Engineer: An arginine on a short helix faces the heavy-chain CDR-H3 loop of this antibody Fv. It belongs to our target, small ribosomal subunit protein bS18 from Actinomycetes.

Target: MSPRRADRKPLKPRPNPLDQAGITYIDYKDVGLLRTFLSDRGKIRSRRVTRVTVRQQRQLARAVKNAREMALLPYAPR

Starting binder: VH: QVQLVESGGGVVQPGRSLRLSCAASGFTFSDYTMHWVRQAPGKGLEWVAVITGVNGAKYSVDSVKGRFTISRDNSKNTLFLQMNSLRAEDTAVYYCAKEDAPSEWGIGFGVWGQGTTVTVSS VL: QSVLTQPPSVSAAPGQKVTISCSGSSSDDGDNAVSWYQQLPGTAPKLLIYDNNKRPSGIPDRFSGSKSGTSTTLGITGLQTGDEADYYCGTWDNFPMGFVFGGGTKLTVL

The predicted pose of the binder on its target:
């Protein structure tokens, strides 16, 4: 019997959810899409969780900012 | 009054197809994300698929990927679920559910239809 | 994918209090809002609690929700025989993208 810790295998990459859905433009009016990327604190999840590209993350941030300014999403929870 | 009415359920043989419809009324359908949720006899709820209102982004549970397609026709206020290559495991009541948009960041289903029954058997 | 664990059943007498737990397990869980649903026998589910602890209009205040870390609790006070139902928690999951329900809890009012 070997007491050694088994070698860890690398985790498979998670697919990019915006590419999977064929989304090329993140519309701020699509609050349902935006909410899938928000925490229960109303913060945009990090790219480690969202798995979107840097450009897509900036688009998401802009869309969320616009949605908040247009009162489609709240600014912050308590 | 907000209302969702499912139709298109029935008894079919394995490997066949069905298309479910959900007629929506009482709200601006195109603004809202819509879902399908199913419940096998005597079992719990299983989320099936979502389509967002503006972008039309779609996601589905792994067990139905490649077989089921959610879609919507915003001009007819109708949500669809095209179910291909049906299996016995797909036997369930299928509910149409509206994602509520109170100005909050949580995802929840505030309005449900009555459900339509799909039975897949030989 | 996240797994939401609920006790399979709970029971209590009329007028008593009961709690139903919902515990998540995921790499980044604890951040997504939880919602609760009541399913009376033979009916469609009904939203009881959204955003962890908020009640939709028409839900009496004897229903409450709370969240601490990855653990969420539905509380029901002043139990009535009409509360006998299945109760489900649910949350959005980021991998794979989709919604997840707990396995459900059957509440029996004795």
């Amino acid at each position: 019997m070997s007491p050694r810790r088994a070698d860890r295998k690398p985790l498979k990459p998670r697919p990019n959810p915006l590419d999977q859905a064929g989304i090329t433009y993140i519309d701020y009016k699509d609050v349902g899409l935006l909410r899938t990327f928000l925490s229960d604190r109303g913060k945009i999840r990090s790219r480690r969780v969202t798995r979107v590209t840097v450009r897509q993350q900036r688009q998401l941030a802009r869309a969320v900012k616009n949605a908040r300014e247009m009162a489609l999403l709240p600014y912050a929870p308590r | 009054q907000v209302q969702l009415v499912e139709s298109g359920g029935g008894v079919v043989q394995p490997g066949r197809s069905l298309r479910l419809s959900c007629a929506a009324s009482g709200f601006t359908f195109s603004d809202y994300t819509m879902h399908w949720v199913r419940q096998a006899p005597g079992k719990g709820l299983e989320w099936v698929a979502v389509i967002t209102g503006v972008n039309g982004a779609k996601y589905s549970v792994d067990s139905v990927k490649g077989r089921f397609t959610i879609s919507r026709d915003n001009s007819k206020n109708t949500l669809f679920l095209q179910m291909n290559s049906l299996r016995a495991e797909d036997t369930a009541v299928y509910y149409c559910a509206k994602e509520d948009a109170p100005s909050e960041w949580g995802i929840g289903f505030g309005v449900w239809g009555q459900g339509t029954t799909v039975t897949v058997s030989s | 994918q996240s797994v939401l664990t609920q006790p399979p059943s709970v029971s209590a007498a009329p007028g008593q209090k009961v709690t139903i737990s919902c515990s998540g397990s995921s790499s980044d869980d604890g951040d997504n809002a939880v919602s609760w649903y009541q399913q009376l026998p033979g009916t469609a589910p009904k939203l009881l609690i959204y955003d962890n602890n908020k009640r939709p209009s028409g839900i009496p205040d004897r229903f409450s929700g709370s969240k601490s870390g990855t653990s969420t609790t539905l509380g029901i006070t002043g139990l009535q025989t009409g509360d006998e139902a299945d109760y489900y928690c649910g949350t959005w999951d980021n991998f794979p993208m989709g919604f997840v329900f707990g396995g459900g809890t059957k509440l029996t009012v004795l």

Analyst: Every structure and outcome here is a model's prediction rather than a measurement. Numbering is sequential along each chain, and residues without a heavy-chain or light-chain label are the target's.

Engineer: Does heavy-chain asparagine 55 to valine, with heavy-chain alanine 101 to tyrosine, give the target a stronger partner?

Analyst: The asparagine lies against Ile23, Asp30 and Leu33 and hydrogen-bonds to the Tyr25 and Asp27 backbone; the alanine grazes Arg35. The prediction is a far weaker partner, with no reliable pose. Valine's side chain cannot make those bonds, though the bulky tyrosine could also be responsible.

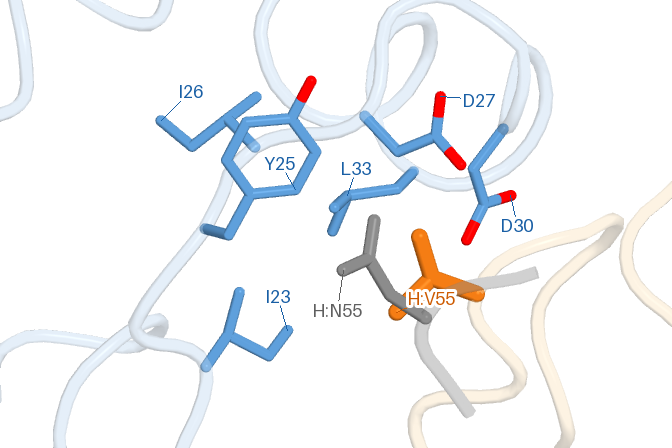
Heavy-chain asparagine 55 (gray) to valine (orange), with target residues including Tyr25, Asp27 and Asp30 in blue. Only one of the repeated predictions is pictured each time, with dashes for its possible hydrogen bonds; the text counts only contacts that most of the models share.

Engineer: True or false: heavy-chain glutamate 99 to aspartate plus heavy-chain glycine 106 to arginine leaves binding about equal.

Analyst: Both originals skim Arg35, the glutamate also Gly32. False; predicted binding is worse. The aspartate forms a salt bridge with Arg35 and the new arginine's backbone bonds to it, but heavy-chain Pro102 loses its Arg35 bond and heavy-chain Ile107 leaves Thr36. The pair may distort the loop.

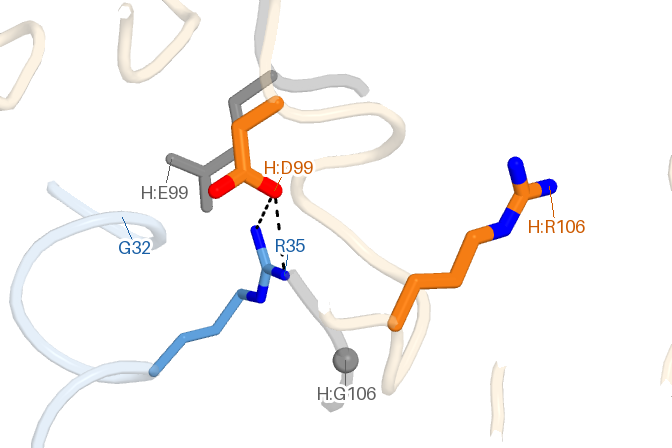
Heavy-chain glutamate 99 to aspartate and glycine 106 to arginine, with target Gly32 and Arg35.

Engineer: I'm considering ordering light-chain aspartate 31 to glycine with light-chain tryptophan 92 to tyrosine. Better or worse?

Analyst: The aspartate pairs with Arg45 and bonds backbone to backbone with Asp40; the tryptophan rests on Thr36 and bonds to its backbone. Worse; modelled binding drops. Tyrosine still touches Thr36, but glycine hardly reaches the target. Polar links lost at either position could explain it.

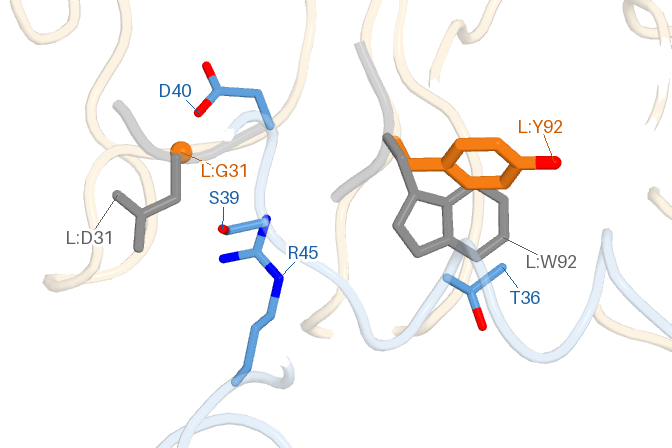
Light-chain aspartate 31 to glycine and tryptophan 92 to tyrosine, with target Thr36, Asp40 and Arg45.

Engineer: How does heavy-chain asparagine 55 to glutamine look?

Analyst: This is the asparagine holding the Tyr25 and Asp27 backbone. Promising: predicted binding improves, and this mutant becomes the baseline. Glutamine keeps the hydrogen bonds and leans on Asp27 instead of Leu33, while heavy-chain Tyr59 gains Gln20. The same amide with one more carbon of reach probably fits this target loop more comfortably.

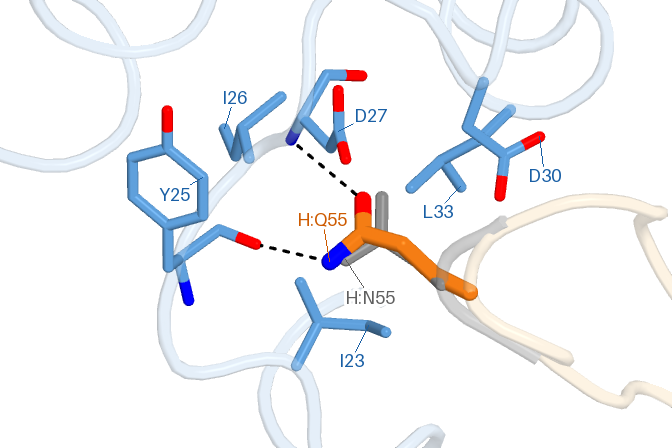
Heavy-chain asparagine 55 to glutamine, with target Ile23, Tyr25, Asp27 and Asp30.

Engineer: Would heavy-chain tyrosine 59 to valine with heavy-chain proline 102 to leucine make a stronger partner than that baseline?

Analyst: The tyrosine covers Pro17, Gln20 and Ala21 and bonds to the Pro17 backbone; the proline meets Val31. No, a much weaker one is predicted, without a dependable pose. Losing the ring and hydroxyl is a plausible cause, but the proline's share is unresolved.

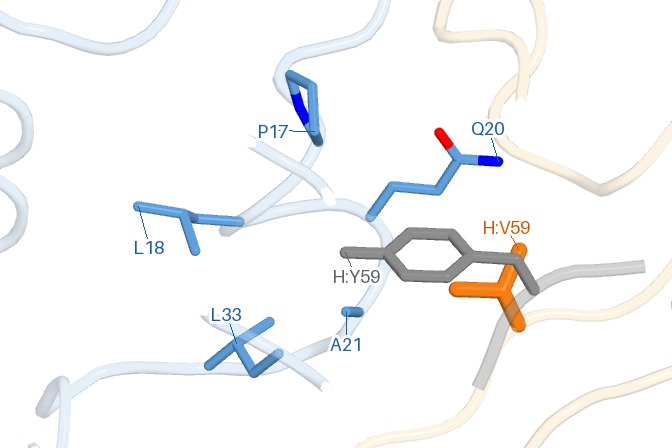
Heavy-chain tyrosine 59 to valine, with target Pro17, Gln20 and Ala21.

Engineer: Claim: heavy-chain glycine 106 to asparagine binds about as well as the baseline. True or false?

Analyst: In this baseline, the glycine's backbone bonds to Arg35. False; the mutant is computed to bind worse. Asparagine only brushes Arg35, and heavy-chain Tyr59 loses Gln20, although light-chain Asp29 pairs with Arg45. The loop may need glycine's small size or flexibility, which would also fit the earlier arginine mutant.

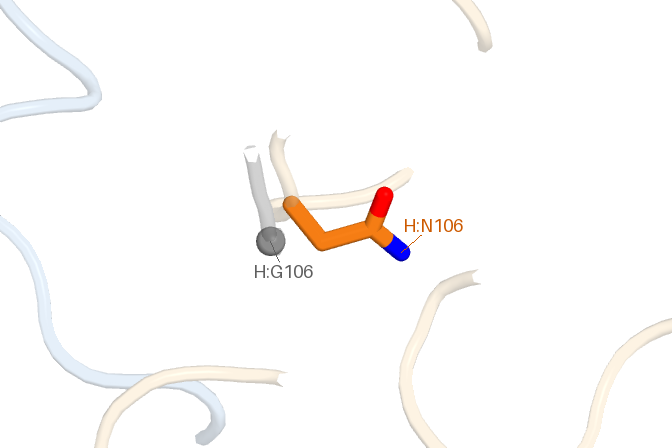
Heavy-chain glycine 106 to asparagine, with no target residue near enough to draw.

Engineer: Before I order light-chain methionine 97 to aspartate, does it bind better or worse?

Analyst: The methionine nestles against Pro17 and Phe37. Far worse, by prediction. Aspartate abandons both for a salt bridge with Arg14, and several heavy-chain contacts disappear. A charge pair apparently cannot repay uncovering this hydrophobic patch.

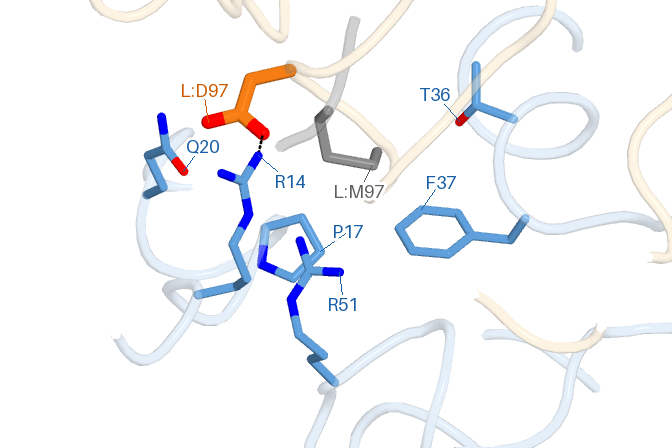
Light-chain methionine 97 to aspartate, with target Arg14, Pro17 and Phe37.

Engineer: How about heavy-chain isoleucine 107 to tyrosine with light-chain asparagine 94 to aspartate?

Analyst: The isoleucine sits on Arg35 and Thr36; the asparagine touches Val49 and bonds to Arg45 and the Thr36 backbone. Poor; expected binding deteriorates. Tyrosine keeps only Arg35, and aspartate only Val49. Aspartate cannot donate a hydrogen bond to a backbone carbonyl, which may matter, but both mutations give up Thr36.

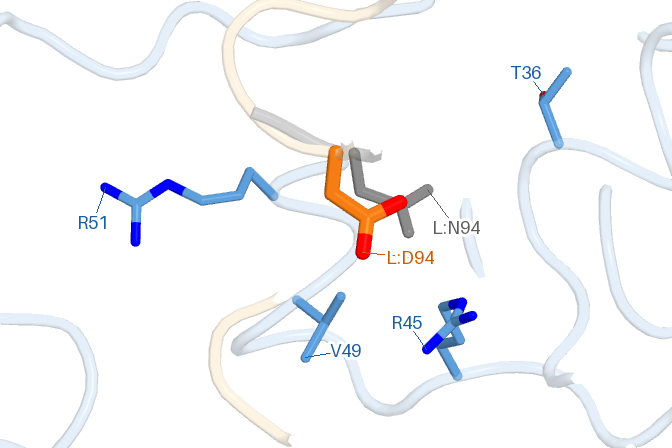
Light-chain asparagine 94 to aspartate, with target Thr36, Arg45 and Val49.

Engineer: Does the target get a stronger partner from heavy-chain lysine 58 to tyrosine plus light-chain asparagine 94 to glutamate?

Analyst: The lysine scarcely meets Ala21, while the asparagine links Thr36 and Arg45. No, the model predicts a far weaker one and cannot place it reliably. Losing the amide might hurt, but the two effects cannot be separated here.

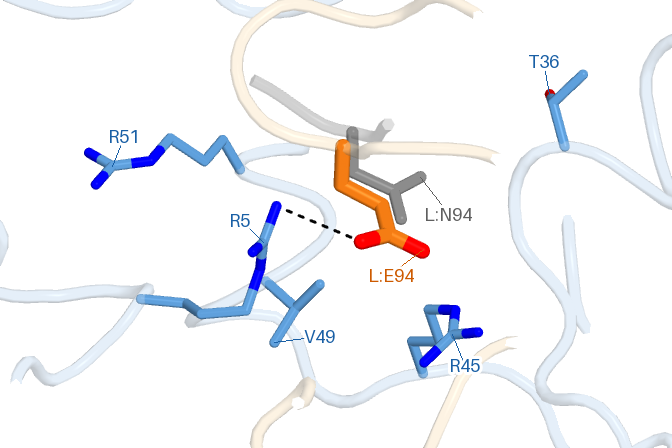
Light-chain asparagine 94 to glutamate, with target Thr36, Arg45 and Arg51.

Engineer: True or false: heavy-chain tyrosine 59 to isoleucine, alone, roughly matches the baseline.

Analyst: That tyrosine spans Pro17, Gln20 and Ala21. False; predicted binding is far worse, with no trustworthy pose. Like valine, isoleucine lacks the flat ring and hydroxyl, suggesting that hydrophobicity alone is insufficient against this helix.

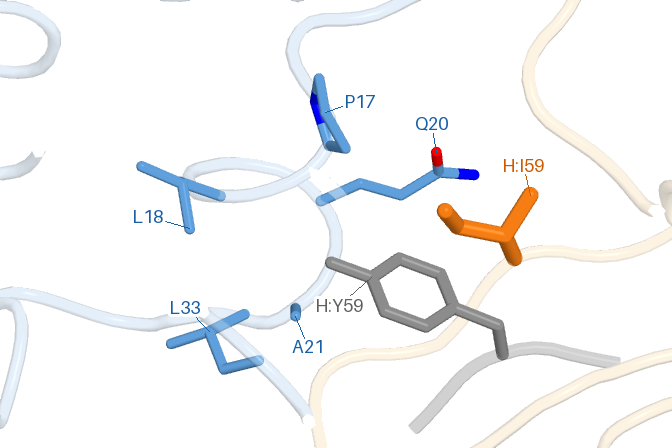
Heavy-chain tyrosine 59 to isoleucine, with target Pro17, Gln20 and Ala21.

Engineer: If I order light-chain methionine 97 to phenylalanine, should I expect better or worse?

Analyst: The methionine covers Pro17 and Phe37. Better; computed binding improves, making this the baseline. Phenylalanine keeps both contacts and adds Thr36, and light-chain Asp31 pairs with Arg45. The ring probably fills the patch more completely, outweighing hydrogen bonds lost by light-chain Trp92 and Asn94.

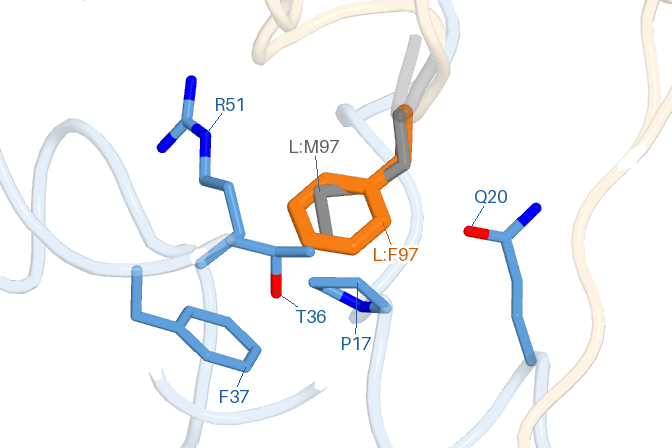
Light-chain methionine 97 to phenylalanine, with target Pro17, Thr36 and Phe37.

Engineer: What is the outlook for heavy-chain lysine 58 to phenylalanine?

Analyst: The lysine makes only glancing contact with Ala21. Very poor; predicted binding falls steeply, and no convincing pose emerges. The contacts don't explain this. It does suggest that tyrosine here could have been enough to sink the earlier double mutant.

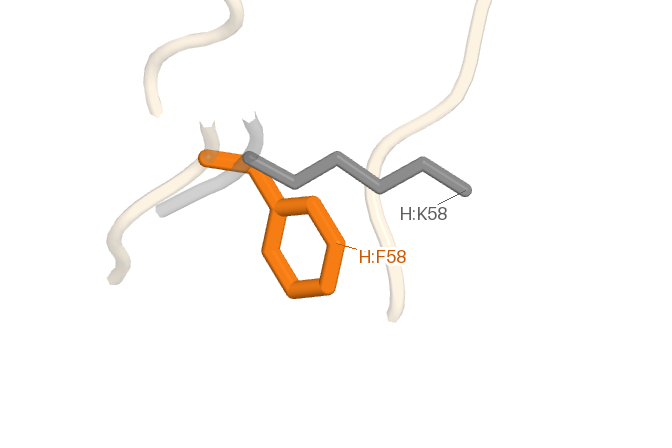
Heavy-chain lysine 58 to phenylalanine, with no target residue within drawing range.

Engineer: Does heavy-chain tryptophan 105 to tyrosine make a stronger partner?

Analyst: The tryptophan spreads across Arg41, Gly42, Pro74, Tyr75 and Ala76. No, an equivalent one is predicted, so tryptophan stays. Tyrosine touches Gly42, Pro74 and Pro77 and bonds to the Tyr75 backbone, perhaps compensating for its smaller ring.

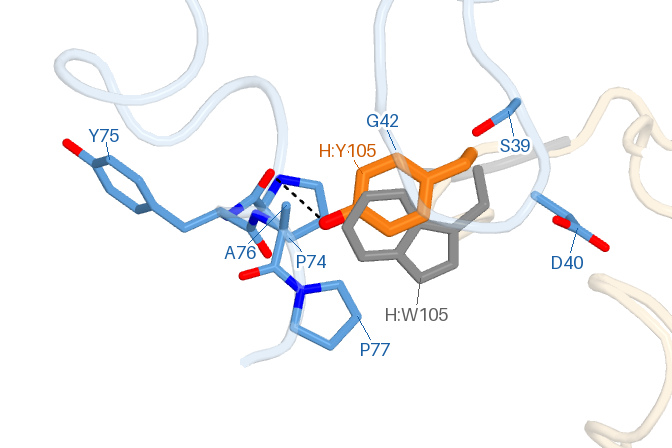
Heavy-chain tryptophan 105 to tyrosine, with target Gly42, Pro74, Tyr75 and Pro77.

Engineer: Claim: heavy-chain alanine 101 to glycine with light-chain phenylalanine 95 to glycine leaves binding about equal. True?

Analyst: The alanine has no lasting contact; the phenylalanine lies against Arg14 and Pro15. False; modelled binding is better, and both mutations join the baseline. Heavy-chain Gly101 bonds through its backbone to Arg35, and light-chain Gly95 likewise to Arg51. Light-chain Trp92 and Asn94 regain their bonds to target Thr36. Glycine may let the loops settle closer, though neither mutation can be credited alone.

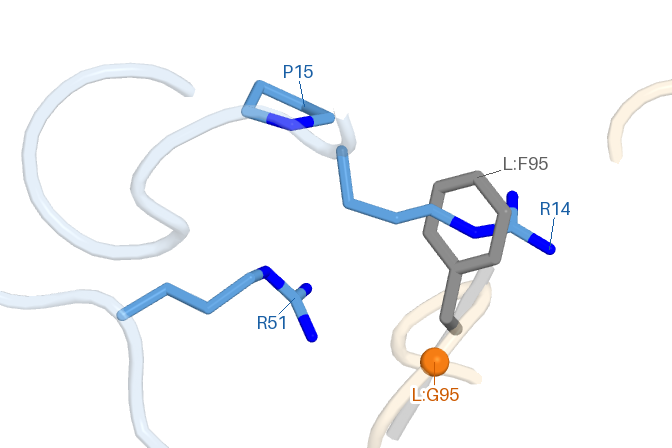
Light-chain phenylalanine 95 to glycine, with target Arg14, Pro15 and Arg51.

Engineer: Is light-chain phenylalanine 97 to valine worth ordering over that baseline?

Analyst: The ring contacts Pro17, Thr36 and Phe37. No; predicted binding drops sharply. Valine retains only Pro17, so although hydrophobic, it seems too short to span the patch.

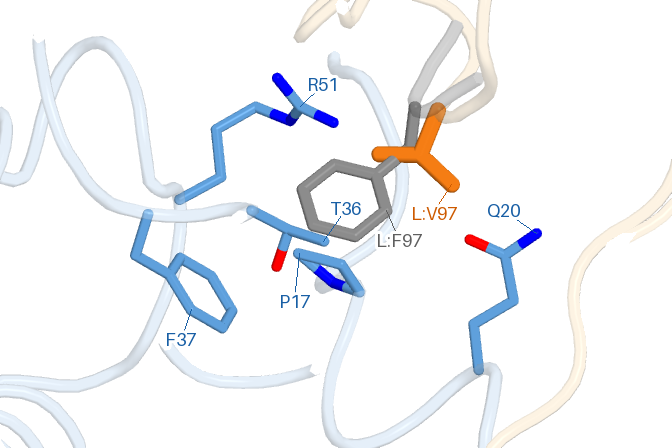
Light-chain phenylalanine 97 to valine, with target Pro17, Thr36 and Phe37.

Engineer: How does heavy-chain proline 102 to glutamate with light-chain glycine 98 to alanine look?

Analyst: The proline now rests on Leu72; the glycine has no persistent contact. Poor; computed binding weakens. Neither replacement holds the target steadily. Heavy-chain Asp100 and Gly101 lose their backbone bonds to target Arg35, though heavy-chain Ser103 gains one. Proline may brace this loop, but the alanine could contribute too.

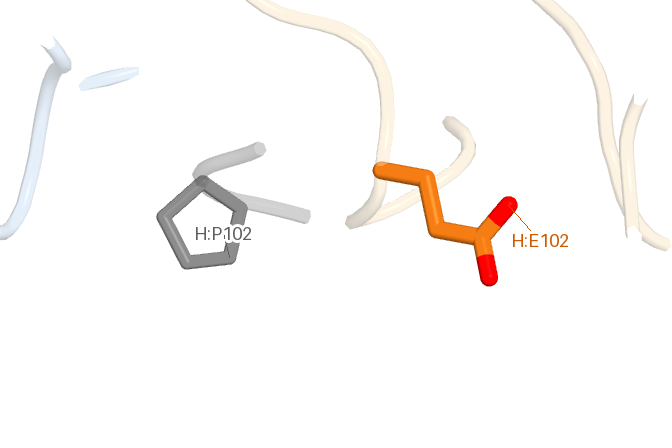
Heavy-chain proline 102 to glutamate, with the old binder overlaid on the new pose and no target residue close enough to show.

Engineer: Would light-chain aspartate 28 to proline give the target a stronger partner?

Analyst: The aspartate forms a salt bridge with Arg45 and touches Val49. No, a comparable one by prediction, and the baseline stands. Proline makes no stable contact, so that bridge appears dispensable, perhaps because other light-chain residues also engage Arg45.

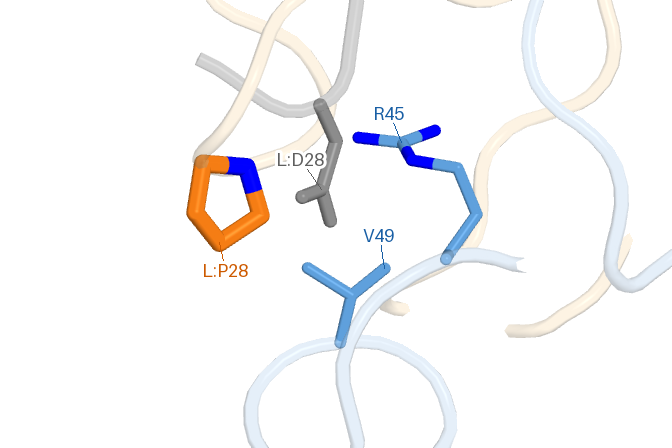
Light-chain aspartate 28 to proline, with target Arg45 and Val49.

Engineer: Which design comes out best overall?

Analyst: The one combining heavy-chain Gln55 and Gly101 with light-chain Gly95 and Phe97. It is predicted to bind far better than the start, with a confidently modelled interface.

Its sequence: VH: QVQLVESGGGVVQPGRSLRLSCAASGFTFSDYTMHWVRQAPGKGLEWVAVITGVQGAKYSVDSVKGRFTISRDNSKNTLFLQMNSLRAEDTAVYYCAKEDGPSEWGIGFGVWGQGTTVTVSS VL: QSVLTQPPSVSAAPGQKVTISCSGSSSDDGDNAVSWYQQLPGTAPKLLIYDNNKRPSGIPDRFSGSKSGTSTTLGITGLQTGDEADYYCGTWDNGPFGFVFGGGTKLTVL

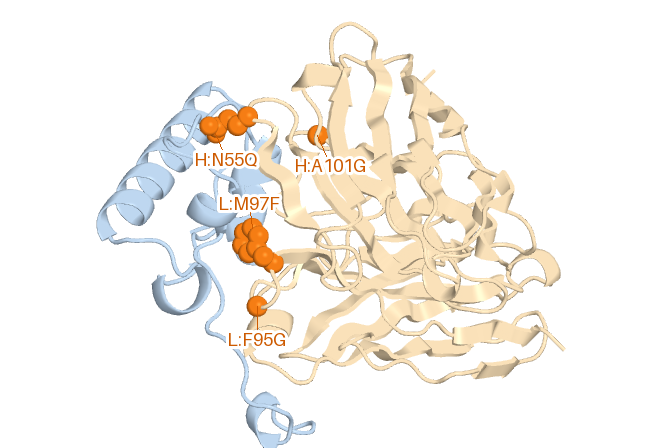
The whole final complex, with the target pale blue, the binder pale orange and side chains that differ from the start as orange spheres.

Engineer: So what does this target want from a binder?

Analyst: The predictions favor a large hydrophobic side chain at light-chain 97 against Pro17 and Phe37, with phenylalanine the best tried. They prefer glutamine at heavy-chain 55 for the Tyr25 and Asp27 backbone, and tyrosine at heavy-chain 59 for Pro17. Heavy-chain 105 accepts tryptophan or tyrosine.

Around Arg35, they favor backbone hydrogen bonds from a loop retaining heavy-chain Gly106. Support for heavy-chain Gly101 and Pro102, and for light-chain Asp31, Trp92, Asn94 and Gly95, comes only from paired mutations.

They argue against aspartate or valine at light-chain 97, branched aliphatic residues at heavy-chain 59 and aromatics at heavy-chain 58, and against gaining a salt bridge at the cost of existing packing or backbone bonds.